# Fitting a helical minibinder to a DUF35 protein

The site on this DUF35 domain-containing protein from Sulfolobaceae poses a mixed chemical problem. Aromatic rings, prolines and aliphatic side chains lie among polar groups, so a binder must cover greasy surface while replacing the hydrogen bonds those groups would make with water.

Target sequence: MDGIPLLFKYSVPDKLYEKFWEGLKKGEIYTTKCKKCNTLYYPPRKDCEKCMSSDMEWVKLSNEGILMTYSIVKQKPQGFENYSDYTVGIARNSDGANLMCWVKGEAKVGKKVRLTTDGQRVICEVIK

Starting binder, 63 residues: GLSPDERLFYFQQQLEAQFQSKKGFLTASEKELKRYLRIYVRALEAFAAGNYKEAERIAREAQ

Predicted structure:
Amino acid sequence: MDGIPLLFKYSVPDKLYEKFWEGLKKGEIYTTKCKKCNTLYYPPRKDCEKCMSSDMEWVKLSNEGILMTYSIVKQKPQGFENYSDYTVGIARNSDGANLMCWVKGEAKVGKKVRLTTDGQRVICEVIK
Amino acid sequence: GLSPDERLFYFQQQLEAQFQSKKGFLTASEKELKRYLRIYVRALEAFAAGNYKEAERIAREAQ
């Protein structure tokens, strides 16, 4: 990835995240859960930090959640200067996972959200 | 080359993975999630401005 720093302890192999990205293209959010202790991880992991097992299963996350916090992003990427300000947030879904998302609709802490995707990112659609 | 949208998306996913690798993130309180989001937004804004080393520094301080 030219010019973008690798901030994280992985260059994560594309294969690890293949199911996740394929899921987003289908409108679904997948992650991994430890088959031994049932610890749910998001984003997906290939091993469990609690029981040191690599016995992980892929599960589909619920698309129902609550907006826990949000913030308006004012700094736009180069080439997107004509885009409106946008909001990022963290939703806690009904499975107990915390997911970062782009918020569509009127953001307010405690609002119900539907977790959707445009194929490339997780979107929190605020529902009444 | 990646488009600007793809660069931002990939950076967001990498940053989100780093924040969510902490053992307590899934059990984090609302206050802790708010703290993580503020740091995330600062790093994202630095990235969007092309300040990639600053974005990395901000993300590391969240650890």

Nothing here was measured; all structures and effects were predicted. Each round mutated the baseline, the best design up to that point. Target residues are always labelled as such, and all others belong to the binder.

## The middle of helix 1

In round 1, Ala17→Phe + Lys34→Glu scored above the starting design and became the baseline. Ala17, in helix 1, had only grazed target Tyr17 and Pro43, whereas the phenyl ring nestled against both and reached target Phe20 and Trp21. Position 34, in helix 3, stayed in marginal contact with target Thr69. Filling the aromatic pocket was the likelier source of the gain, although this round could not separate the mutations.

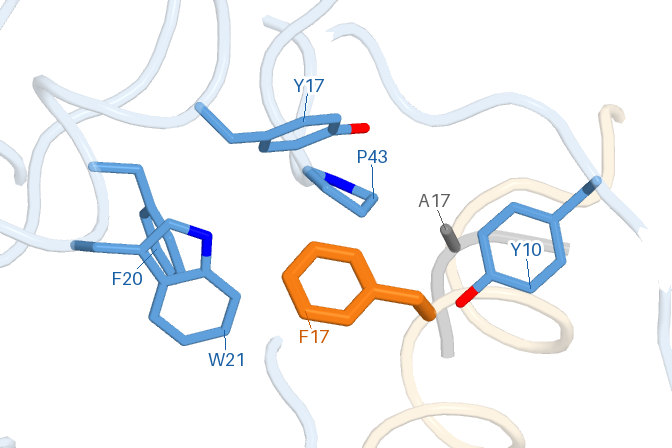
Ala17→Phe, with the old side chain in gray, the new in orange, and target Tyr17, Phe20, Trp21 and Pro43 in blue. Here and below, any dashes link polar atoms that lie close in one sampled model; the text goes by what most predictions agree on, which may be fewer bonds.

Round 2, Phe17→Thr + Ala59→Gly, was predicted to weaken binding. Threonine made no lasting contact with the pocket, and glycine in helix 4 gave up alanine's contact with target Phe8. Either loss could have mattered, as could glycine's tendency to loosen helices.

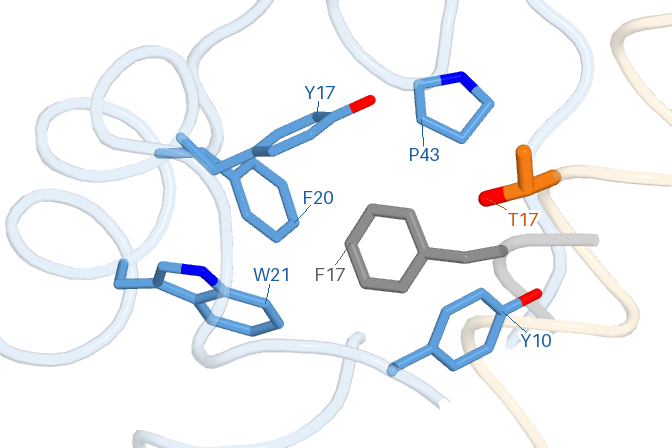
Phe17→Thr beside target Tyr17, Phe20, Trp21 and Pro43.

For Phe17→Asn + Gln18→Asn, in round 3, the predicted effect was negative. Asn17 merely brushed target Tyr17 and Pro43, while Asn18 no longer reached target Phe8. Short polar amides seemed poorly matched to these nonpolar surfaces.

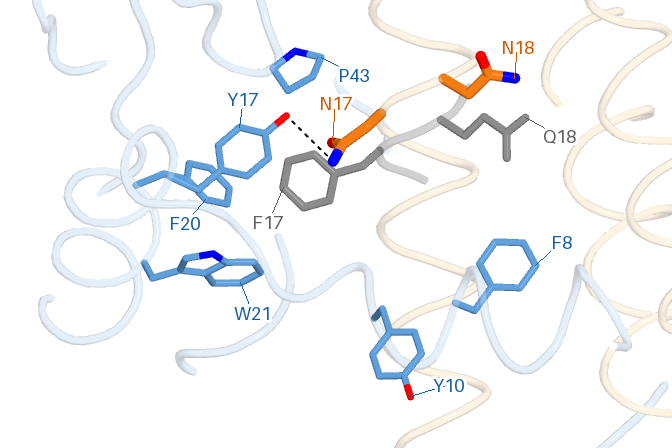
Phe17→Asn + Gln18→Asn near target Phe8, Tyr17, Trp21 and Pro43.

## The target's N-terminus and strands

Round 4 combined Arg7→Gly + Tyr52→Lys and scored far below the baseline. Arg7, in helix 1, had rested against target Gly3, and Tyr52, in helix 4, had lightly touched target Gly3 and Leu7. The variant could not be placed reliably on the target, so its contacts offered no explanation.

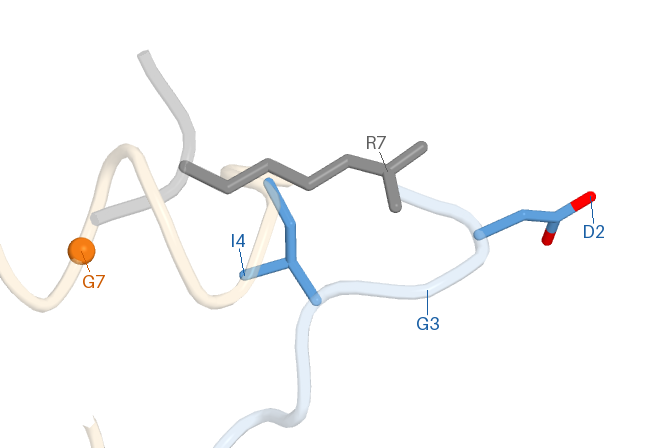
Arg7→Gly, overlaid on the baseline pose, near target Asp2, Gly3 and Ile4.

Leu37→Trp + Ala49→Met, in round 5, was expected to reduce affinity sharply, and its binding mode was uncertain. Both positions lay in helix 3. Ala49 had made no steady contact, but Leu37 had fitted against target strand residues Thr69, Tyr70, Ser71, Val88, Gly89 and Ile90. An indole was plausibly too bulky for so enclosed a seat.

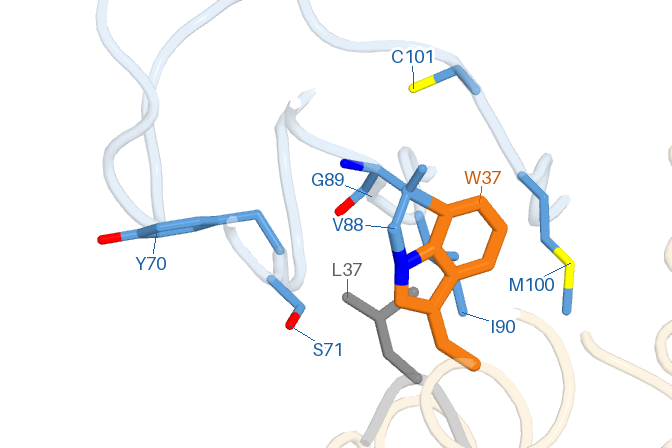
Leu37→Trp among target Tyr70, Ser71, Val88, Gly89 and Ile90.

In round 6, Val41→Ala was predicted to impair binding severely. One turn beyond Leu37, valine had pressed against target Val73, while alanine only skimmed target Ser71, Val73 and Val88. A hydrogen bond from Gln12 to target Tyr86 also disappeared. Valine's branches apparently supplied close packing that a lone methyl could not.

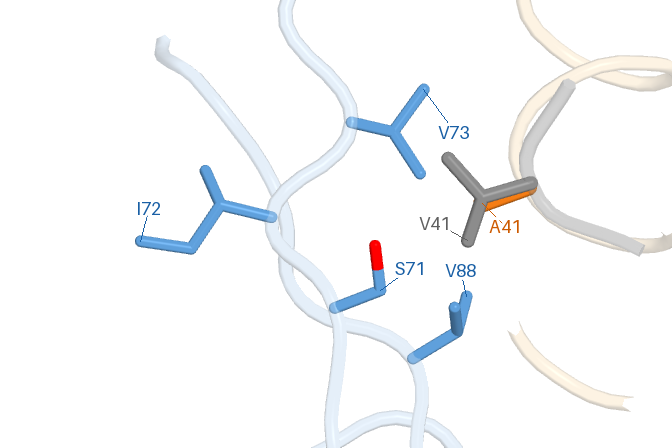
Val41→Ala facing target Ser71, Val73 and Val88.

## The end of helix 1 and the loop after helix 2

Gln20→Trp scored below the baseline in round 7. Tryptophan kept glutamine's contacts with target Tyr42, Pro43 and Met100 and added target Ile90, but lost the hydrogen bond to the backbone of target Met100. The extra nonpolar contact probably did not repay the loss of that polar partner.

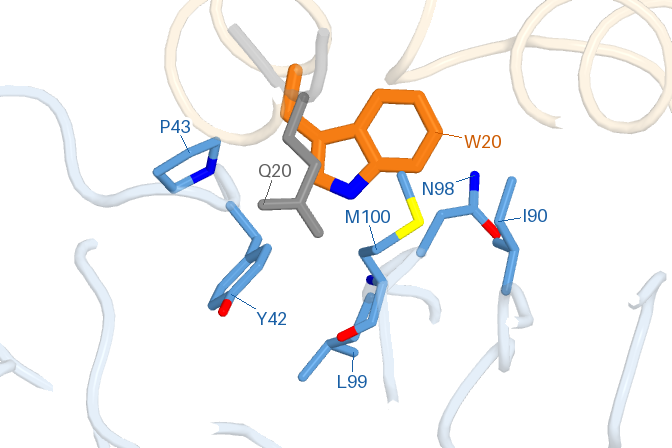
Gln20→Trp beside target Tyr42, Pro43, Ile90 and Met100.

Round 8, Gln20→Trp + Ala28→Tyr, had a strongly negative predicted effect. Trp20 behaved as before, loop residue Tyr28 scarcely met target Arg92 and Asn98, and Phe25 lost contact with target Ile90. Comparison with round 7 suggested that tyrosine added to the penalty, perhaps by disturbing neighboring helix 2.

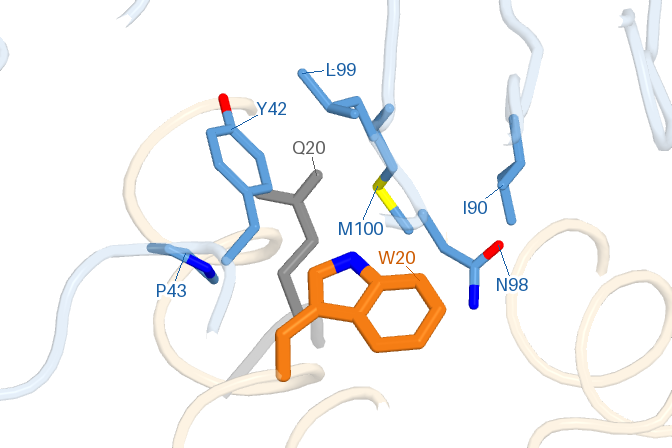
Gln20→Trp in the double mutant, near target Tyr42, Pro43, Ile90 and Met100.

## The rim of the interface

In round 9, Glu34→Leu + Glu56→Tyr was predicted to weaken binding greatly. Glu34 had been at the fringe of target Thr69, and Glu56, in helix 4, had lain against target Leu7. No dependable complex emerged, and these modest contacts did not explain so large a drop.

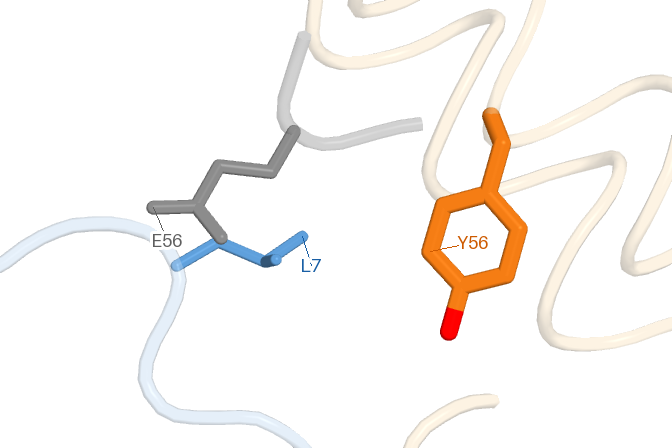
Glu56→Tyr, overlaid on the baseline pose, near target Leu7.

Phe9→Val + Ala48→Asn scored about level with the baseline in round 10 and was not kept. In helix 1, Val9 retained contact with target Gln120 but lost target Arg121. In helix 3, Ala48 had touched target Gln75; asparagine hydrogen-bonded to that residue's backbone and to target Tyr86, and also reached target Lys76 and Pro77. Gains and losses may have cancelled, and new hydrogen bonds often yield little because they replace bonds to water.

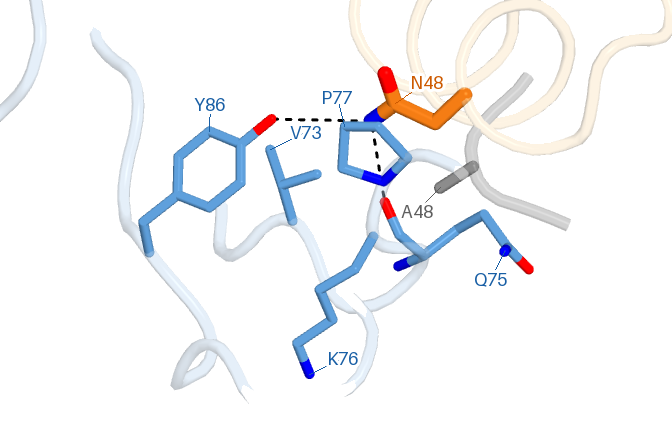
Ala48→Asn beside target Gln75, Lys76, Pro77 and Tyr86.

Round 11, Asp5→Glu + Glu56→Tyr, was expected to enhance affinity, and both mutations were carried forward. Glu5, early in helix 1, preserved aspartate's packing and hydrogen bond with target Tyr83. Position 56 switched from target Leu7 to target Pro5, a suitable partner for an aromatic ring, and Leu8 regained a contact with target Pro77 that had been lost in round 1. Neither mutation could be credited alone, but tolerance of Tyr56 here cast suspicion on Glu34→Leu in round 9.

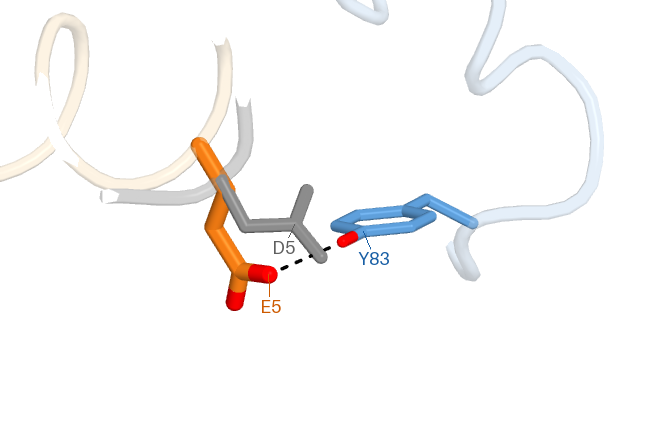
Asp5→Glu beside target Tyr83.

With Leu8→Lys + Ala28→Val, round 12 scored far below the new baseline. Lys8 traded leucine's packing against target Pro77 for a hydrogen bond to target Gln75, and nearby Pro4 and Ala48 lost contacts with the same target loop. Val28 lacked the backbone hydrogen bond that alanine had made to target Arg92 in this baseline. Charge on a nonpolar patch and bulk in the binder's loop were both plausible causes.

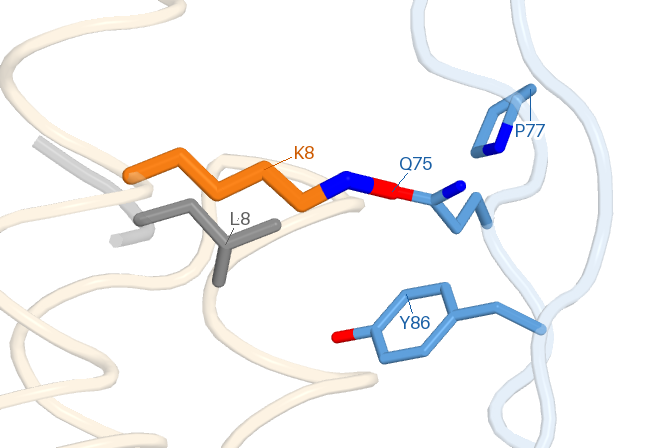
Leu8→Lys near target Gln75, Pro77 and Tyr86.

In round 13, Gln12→Tyr + Ala49→Asn was predicted to impair binding. Gln12, in helix 1, had lain against target Trp102, whereas tyrosine made only glancing contact with target Tyr86. Position 49 touched target Gln75 before and after, making position 12 the likelier cause.

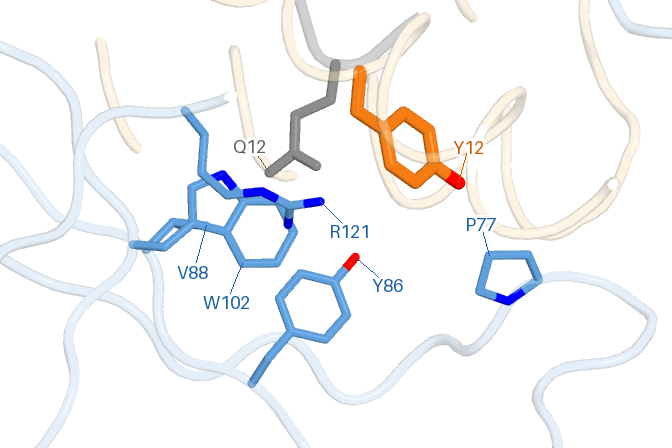
Gln12→Tyr among target Tyr86, Trp102 and Arg121.

## Helix 2 against the target's strands

The predicted effect of Phe25→Val, in round 14, was strongly negative. The backbone hydrogen bond to target Asn98 survived, but the ring's packing against target Ile90, Asn98 and Met100 vanished, as did Gln20's bond to the target backbone. Valine was hydrophobic but apparently too small to span this surface.

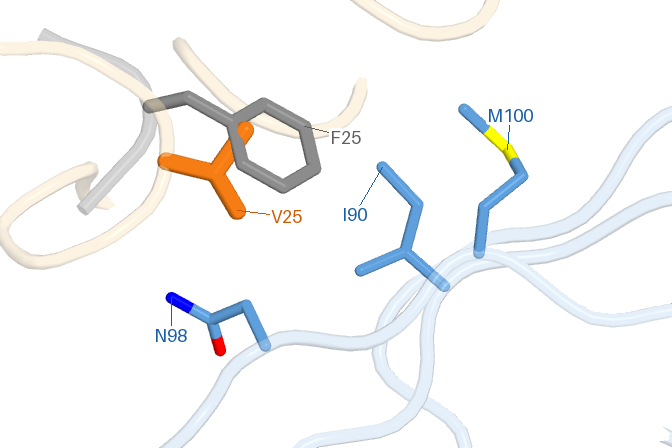
Phe25→Val facing target Ile90, Asn98 and Met100.

Round 15, Phe25→Tyr, was expected to reduce affinity, though less than valine. Tyrosine kept the contacts with target Asn98 and added a hydrogen bond to its backbone, yet no longer covered target Ile90 and Met100. Accommodating the hydroxyl may have drawn the ring off its nonpolar partners.

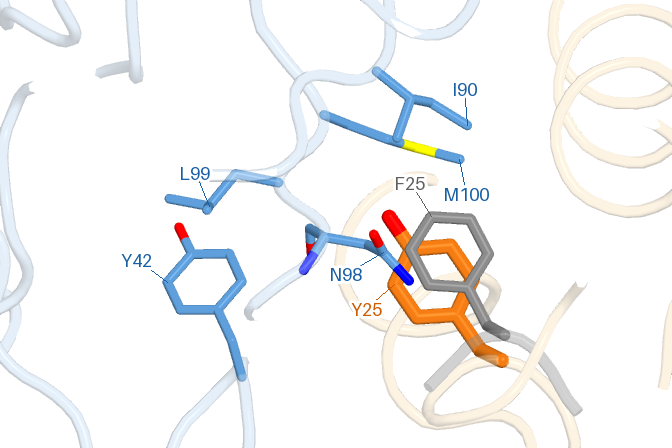
Phe25→Tyr near target Tyr42, Ile90, Asn98 and Met100.

## Helix 1 and the target's aromatic patches

In round 16, Glu5→Met was predicted to strengthen binding and joined the baseline. Methionine gave up the hydrogen bond to target Tyr83 but still lay against that residue, and extended to target Pro77 and Phe80. Pro4 also gained contact with target Pro77. A flexible nonpolar chain seemed to suit this cluster of rings better than a carboxylate, which is costly to strip of water.

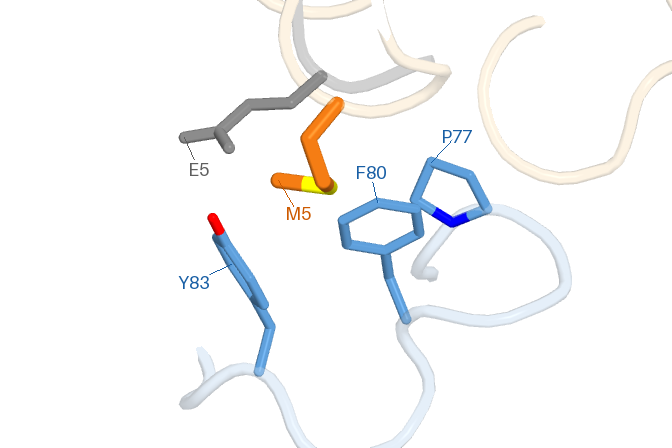
Glu5→Met beside target Pro77, Phe80 and Tyr83.

Phe17→Ala, in round 17, scored below the baseline. Alanine lost target Tyr17, Phe20 and Trp21, keeping only a faint contact with target Pro43. This reversal isolated the ring's contribution and agreed with the threonine and asparagine variants.

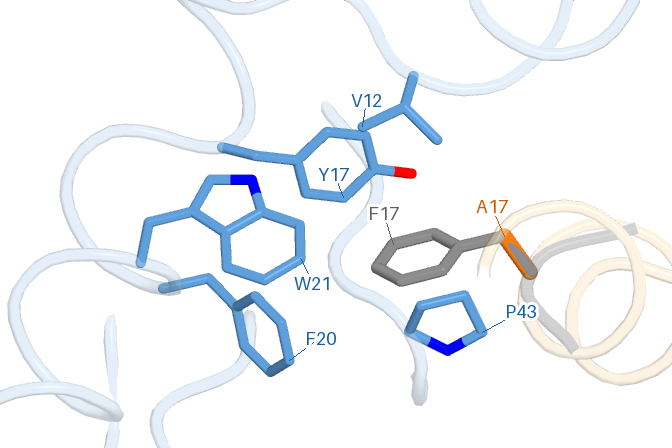
Phe17→Ala beside target Tyr17, Phe20, Trp21 and Pro43.

## The whole interface

The best design came from round 16 and scored far above the start, with a confidently predicted interface. Its net changes were Asp5→Met + Ala17→Phe + Lys34→Glu + Glu56→Tyr.

Final sequence: GLSPMERLFYFQQQLEFQFQSKKGFLTASEKELERYLRIYVRALEAFAAGNYKEAYRIAREAQ

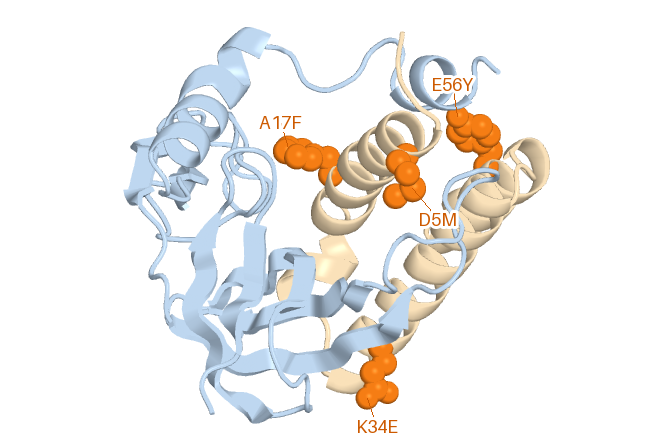
The final complex, with the target pale blue, the binder pale orange, and side chains that differ from the start as orange spheres.

For this target, the predictions favored nonpolar side chains sized to each patch: methionine at binder position 5, phenylalanine at 17 and 25, and valine at 41. At position 20 they preferred glutamine, with its hydrogen bond to the target backbone, over tryptophan. Paired mutations gave more tentative support to keeping Leu8, Gln12, Leu37 and a small residue at 28, while Glu34 and Tyr56 were carried along without being tested alone. The predictions argued against shrinking the hydrophobic anchors, adding bulk at 28 or 37, and trading nonpolar packing for an extra hydrogen bond.